# Fitting a helical minibinder to a DUF1569 protein

The binder covers a largely hydrophobic, helical stretch of a DUF1569 domain-containing protein from Ferrovibrio sp. A tryptophan lies near each end of this surface, with basic and polar residues along its edges.

Target sequence: MINRRGFTAGFVTLPWLLASNTARAAGTIRFASLAEARAALTRWQQGGNPPNSNPQAGPVTLHQMLHHCAQSLEYGLSGFPEMKPAWFRASIGPMAAQVFLWRGQLSHDLADPIPGAPEIPTSGDMAAAFARLFAGIDAFEAAVSRNAPLMPHFAYGAVAPADYARLQAFHIAQHMEPLSA

The starting minibinder has 72 residues: MDEEEEELIERFFDQLFKLAREIERLEKQLKKRGGGSSEEARELLRKFQRLHAIFARLFIRFVRRREERRRR

Here is the predicted structure of the unmutated complex.
């Protein structure tokens, strides 16, 4: 008779995380727009946070998250350094974008890491990191509002401007989630 | 769209996502082997990539139609 399962102390692998390694649970941070994302980030900057108490927080620091999200916005305006193969951008990439738009949030990692993007240090000038992300959001929204052509996403491929802005907001929410608890 | 249909959409997407990851893994393995890979293996990989693209396009149309009806 087996009535006991041993896990080694100090390892935080939860059964539901293992069961969901194919799809992520719905996040609690949700942004319908880049404007909502911007407002939430402003509160984080003004409050001197986020909290670092989330045991599910990955290796990504707030500094890295801010720069990573800024890179995604910047590359959507200027072009990504490396692209997924053409078959990927014709199949799973657009399919994932459509599912994420339908859900109102990301469910799978397609944007981490950005191929060919420079490495981001774990720490650095936080004011500069926030400023970079805010500038990226503002520039992206300005391009969308004037219907400027946007560059294909490295995974999703070509995306209509309004949908692209929504996907960028979902991306920010996804990265804020592990840092928020 | 009812809750069962939404769950099926998410599960079907999850399976196609897993398949795409396996296709990526096989593509990397064939590139590492360079000229050692048979033409049959490369042709089979291309067939999987094309089939995956067909399913993805059909699925996108299905999800878009459901989303349009939900909005209206």
């Amino acid at each position: 008779m087996i009535n006991r399962r041993g896990f080694t102390a100090g390892f935080v692998t939860l059964p539901w995380l293992l069961a969901s390694n194919t799809a992520r649970a719905a996040g609690t941070i949700r942004f319908a727009s880049l404007a909502e994302a911007r407002a939430a980030l402003t509160r984080w900057q003004q409050g001197g946070n986020p909290p670092n108490s989330n045991p599910q927080a990955g290796p990504v620091t707030l500094h890295q998250m801010l720069h990573h999200c800024a890179q995604s916005l910047e590359y959507g305006l200027s072009g990504f350094p490396e692209m997924k193969p053409a078959w990927f951008r014709a199949s799973i990439g657009p399919m994932a974008a459509q599912v994420f738009l339908w859900r109102g949030q990301l469910s799978h990692d397609l944007a981490d890491p950005i191929p060919g993007a420079p490495e981001i240090p774990t720490s650095g000038d936080m004011a500069a990191a926030f400023a970079r992300l805010f500038a990226g959001i503002d520039a992206f929204e300005a391009a969308v509002s004037r219907n400027a052509p946007l560059m294909p996403h490295f995974a999703y491929g070509a995306v209509a401007p309004a949908d692209y802005a929504r996907l960028q907001a979902f991306h920010i929410a996804q990265h804020m989630e592990p840092l928020s608890a | 769209m009812d809750e069962e249909e939404e769950e099926l959409i998410e599960r079907f997407f999850d399976q196609l996502f897993k398949l795409a990851r396996e296709i990526e893994r096989l593509e990397k393995q064939l590139k590492k082997r360079g000229g050692g890979s048979s033409e049959e293996a490369r042709e089979l990989l291309r067939k999987f990539q094309r089939l995956h693209a067909i399913f993805a396009r059909l699925f996108i149309r299905f999800v878009r139609r459901r989303e349009e009806r939900r909005r209206r």

Two binder helices run along the site, spanning target W87 to W102. All structures here come from models, and the effects on binding are predicted from them, not measured. Each design is made from, and compared with, the working design, meaning the best so far.

## Design 1: F13G and E24D

On helix 1, binder F13 contacts target I92, M95, A96, V99, F100 and H108. Binder E24 forms a salt bridge with target K84 and touches W87 and F88. With glycine and aspartate in their places, predicted binding is much weaker.

G13 only grazes target M95, D24 retains just W87, and the binder shifts. Lost hydrophobic packing and the lost salt bridge could both contribute.

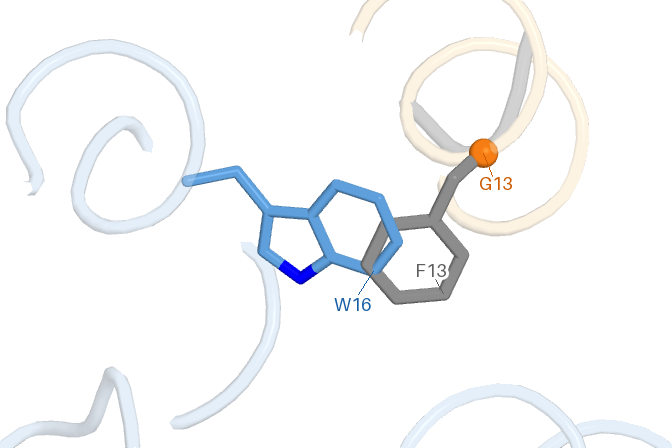
F13G near target W16, with the old binder overlaid on the new pose; old side chains are gray, new ones orange and target residues blue. The close-ups each come from a single predicted structure, whose polar contacts are dashed; the text follows the consensus of the predictions, so the two can differ.

## Design 2: V63W and R71D

On helix 2, binder V63 touches target Q98 and W102, while binder R71 sits near the similarly charged target R166. Enlarging the first and reversing the charge of the second is predicted to weaken binding.

W63 hydrogen-bonds to the target's Q98 backbone, and D71 makes no lasting contact. Binder H52 and R64 lose their hydrogen bonds, which may outweigh any relief of repulsion.

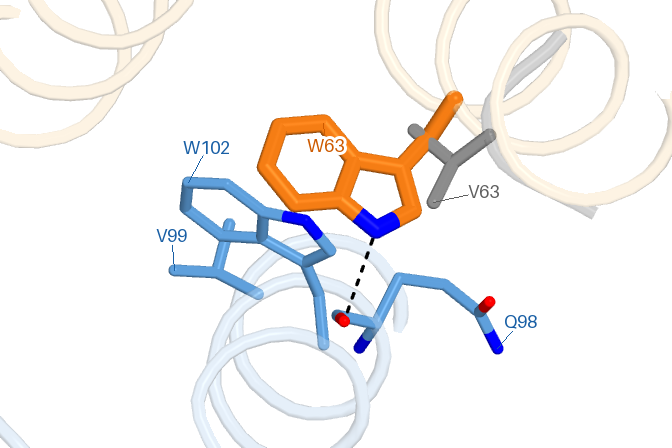
V63W with target Q98, V99 and W102.

## Design 3: D14A

Alanine replaces binder D14, a helix 1 residue that hydrogen-bonds to target H108. The predicted effect is negative.

The bond disappears, and neighboring F13 loses target I92, F100 and H108. The aspartate probably helps seat this part of the helix.

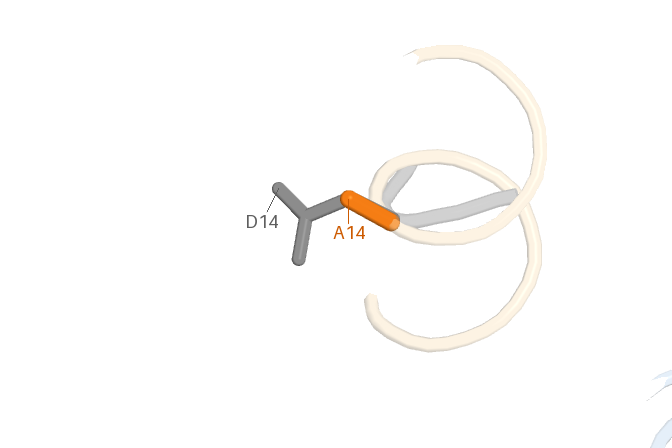
D14A, with the old binder overlaid on the new pose.

## Design 4: F13L

Binder F13, nestled among target I92, M95, A96, V99, F100 and H108, becomes leucine. Predicted binding is weaker.

Leucine keeps only A96, V99 and F100. In this setting, the smaller side chain seems to cover too little of the patch.

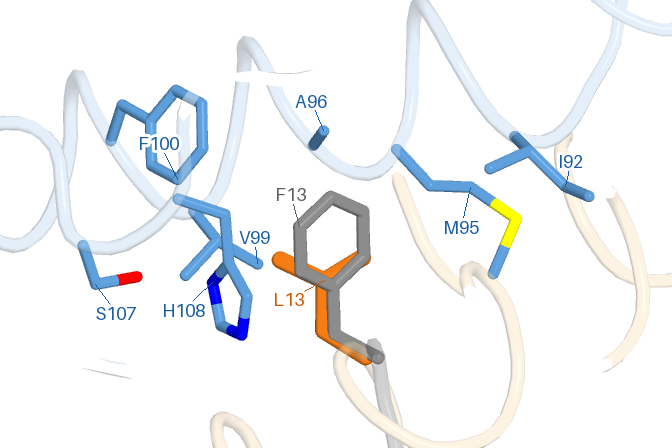
F13L with target I92, M95, A96, V99, F100, S107 and H108.

## Design 5: V63W

Binder V63, against target Q98 and W102, becomes tryptophan with no accompanying edit. This is predicted to weaken binding.

W63 touches only W102. As in design 2, binder I9 loses target W102 and binder H52 loses its bond to target S91, suggesting that the bulky ring disturbs the fit elsewhere.

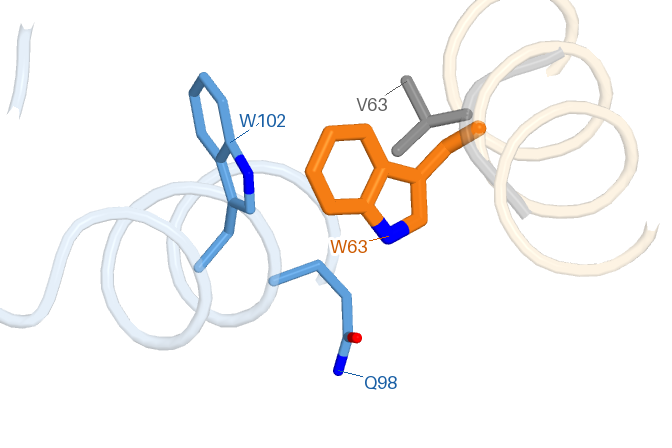
V63W with target Q98 and W102, the old binder overlaid on the new pose.

## Design 6: F17L and R21D

Both edits lie on helix 1, where binder F17 contacts target I92, H108 and L110, and binder R21 just brushes target D109. Predicted binding is stronger, and this becomes the working design.

L17 keeps the same partners, while D21 has no stable contact. The binder shifts, bringing its L16, A20 and E24 against target I92, F88 and P85, respectively. Leucine may let the helix settle better, but this comparison cannot separate the edits.

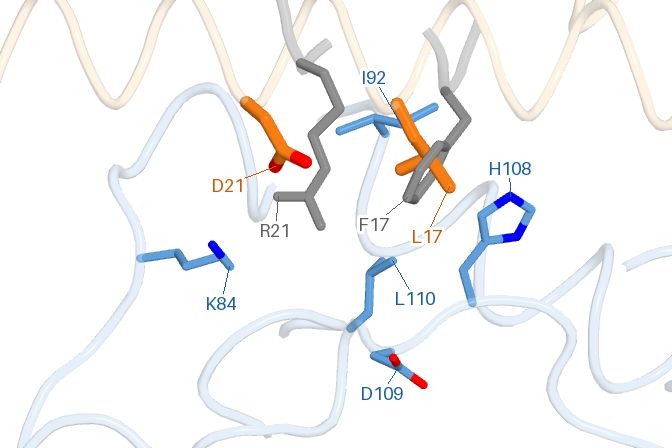
F17L and R21D with target K84, I92, H108, D109 and L110.

## Design 7: E6S and E10D

Two helix 1 side chains are shortened: binder E6, which rests on target W102, and binder E10, which forms a salt bridge with target R103. Together they have a negative predicted effect.

D10 preserves the bridge, but S6 scarcely reaches W102. That loss, or the accompanying shift of the binder, may be responsible.

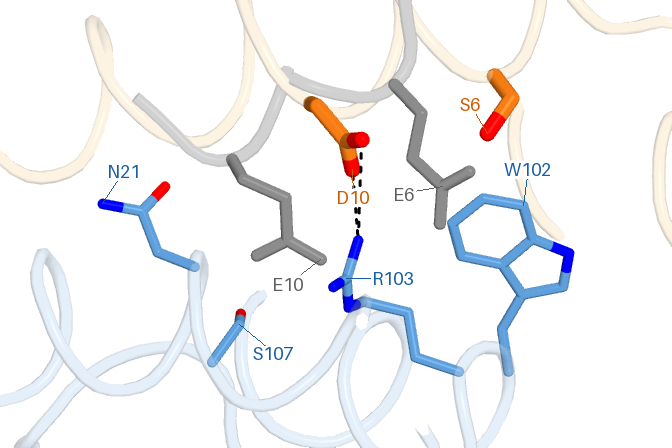
E6S and E10D with target N21, W102, R103 and S107.

## Design 8: F13L

Binder F13 now touches target I92, A96, V99, F100 and H108. Replacing it with leucine is predicted to strengthen binding, and the edit joins the working design.

This time leucine keeps all those partners, and binder E6 gains a salt bridge with target R103. Positions 13 and 17 are about one helical turn apart, so L17 plausibly changes how L13 fits. Compare design 4: an edit's value depends on the sequence around it.

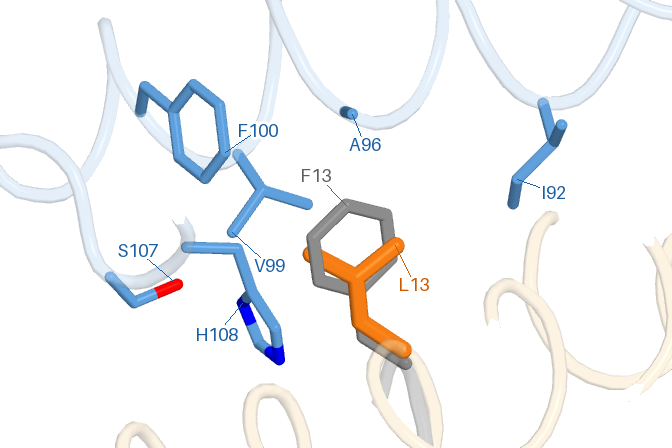
F13L with target I92, A96, V99, F100, S107 and H108, the old binder overlaid on the new pose.

## Design 9: F59N

On helix 2, binder F59 lies across target M95, Q98, V99 and W102. With asparagine there, predicted binding is weaker.

N59 reaches only W102, and the binder repositions. A small polar amide is probably a poor cover for this mostly nonpolar surface.

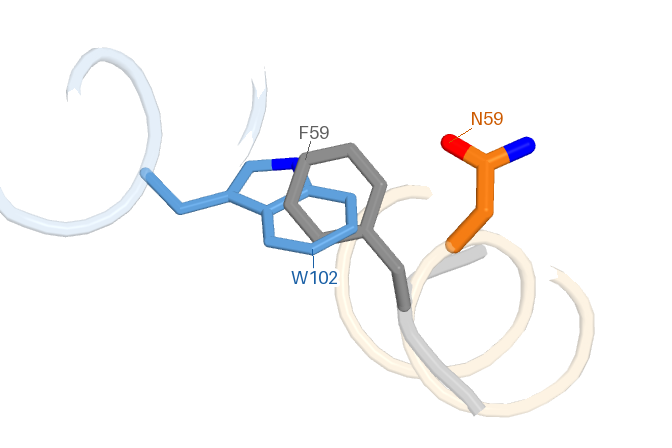
F59N with target W102, the old binder overlaid on the new pose.

## Design 10: E10K and I23V

Binder E10, which pairs with target R103 and touches S107, becomes lysine. Farther along helix 1, I23, against target W87, becomes valine. The predicted effect is strongly negative.

V23 still touches W87, but K10 places a positive charge beside R103. Trading attraction for repulsion is the likelier cause, although neither edit is tested alone.

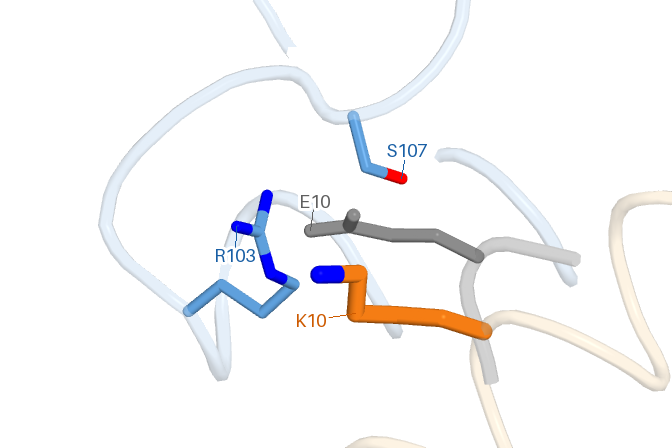
E10K with target R103 and S107.

## Design 11: F62L

Leucine replaces binder F62, a helix 2 residue leaning on target W102. The edit is predicted to weaken binding.

L62 makes no lasting contact, and binder R66 loses its hydrogen bond to the W102 backbone. The aromatic ring apparently provides reach that leucine lacks.

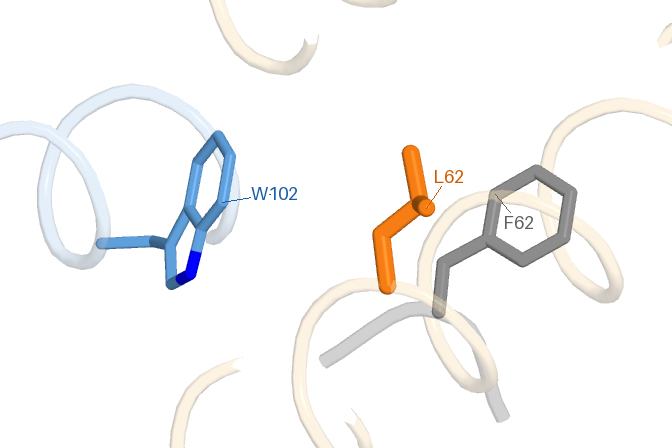
F62L with target W102.

## Design 12: L17F

Binder L17, touching target F88, I92, H108 and L110, returns to phenylalanine. Predicted binding is much weaker.

The ring adds target A96, but the binder moves, and its L13, D14 and E24 lose packing against target I92, H108 and K84, respectively. Extra bulk seems to cost the neighbors their fit. Since binder D21 stays, this isolates a preference for leucine at 17, at least alongside L13.

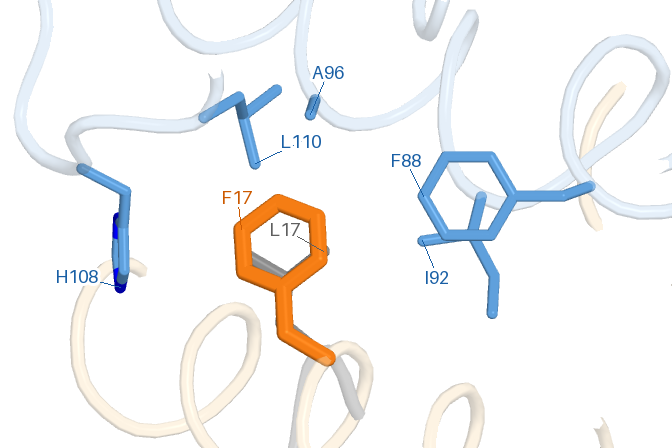
L17F with target F88, I92, A96, H108 and L110.

## Design 13: E3D

Binder E3, early in helix 1 and without a stable target partner, becomes aspartate. Predicted binding is essentially unchanged, so the working design keeps E3.

D3 also stays off the target, which probably explains why shortening it matters little.

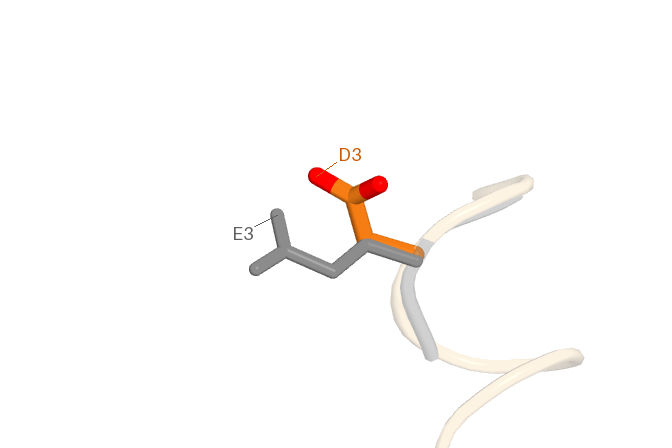
E3D, with the old binder overlaid on the new pose.

## Design 14: R65A

Binder R65, on helix 2 and without a stable target partner, becomes alanine. The predicted effect is positive, and the edit is carried forward.

A65 now touches target W102. As the binder shifts, its E10 hydrogen-bonds to target S107 and its E27 and L51 pack against W87, though its L13 and L17 lose I92. The small side chain may let helix 2 approach more closely.

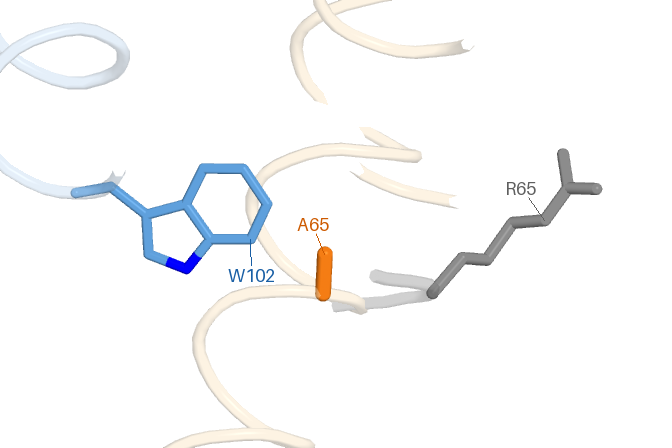
R65A with target W102.

## Design 15: L13Q

Glutamine replaces binder L13, which contacts target A96, V99, F100 and H108. This is predicted to weaken binding greatly.

Q13 hydrogen-bonds to target S107 and the A96 backbone but loses F100, while binder E10 loses its own bond to S107. The new bonds probably fail to repay the cost of removing an amide from water and placing it in a hydrophobic patch.

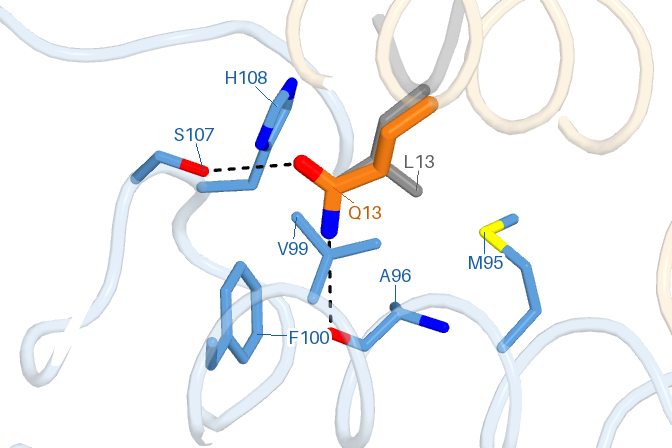
L13Q with target M95, A96, V99, F100, S107 and H108.

## Design 16: R46T

Threonine replaces binder R46, a helix 2 residue with no persistent target contact. The predicted effect is about neutral, and the edit is not kept.

T46 makes no persistent contact either, so the position appears peripheral.

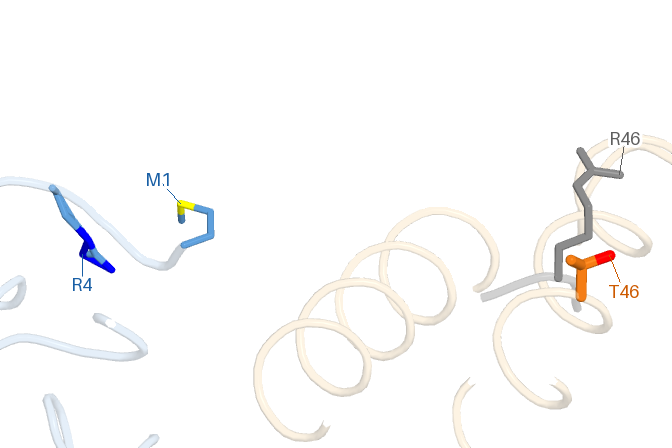
R46T with target M1 and R4.

## Design 17: E10D

Binder E10, now hydrogen-bonded to target S107 and H108, becomes aspartate. Predicted binding stays about the same, and the working design keeps E10.

D10 bonds to S107 and forms a salt bridge with target R103. Charge seems to matter more than length here. That points toward E6S as the problem in design 7, although the surrounding sequence differs.

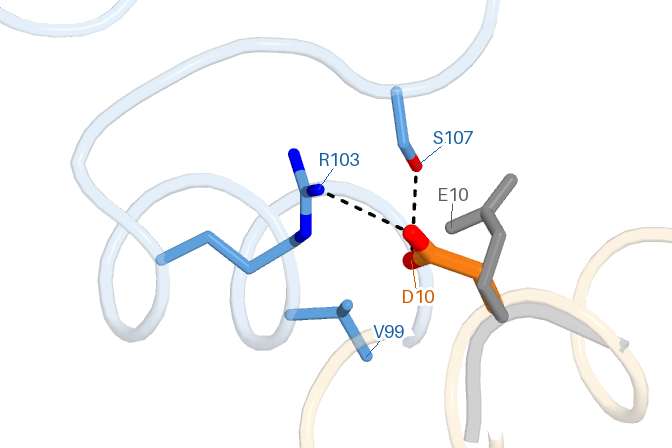
E10D with target V99, R103 and S107, the old binder overlaid on the new pose.

## The final design and what the target wants

Design 14 is the best overall, carrying F13L, F17L, R21D and R65A. Its predicted binding is much stronger than the starting design's, and its interface is modelled with confidence.

Final sequence: MDEEEEELIERFLDQLLKLADEIERLEKQLKKRGGGSSEEARELLRKFQRLHAIFARLFIRFVRAREERRRR

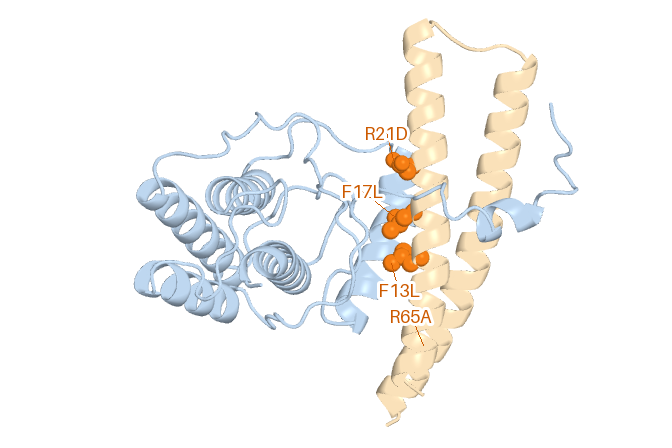
The final complex, with the target pale blue, the binder pale orange and side chains that differ from the start as orange spheres.

On helix 1, the predictions favor a moderately sized hydrophobic center: leucines together at binder positions 13 and 17, covering target F88, A96, V99, F100, H108 and L110. Beside it, they favor either acidic residue at 10, near target R103 and S107, and aspartate at 14 to bond with target H108.

On helix 2, they favor phenylalanines at 59 and 62 over the target stretch from M95 to W102, with a small alanine at 65. At the other end, binder A20, I23, E27, F48 and L51 surround target W87, and binder E24 pairs with target K84, though none of these is tested alone.

The predictions argue against glycine or glutamine at 13, phenylalanine at 17 beside L13, tryptophan at 63 and, probably, a positive charge at 10. They favor side chains that suit the fit of the whole interface, even over those that make more contacts of their own.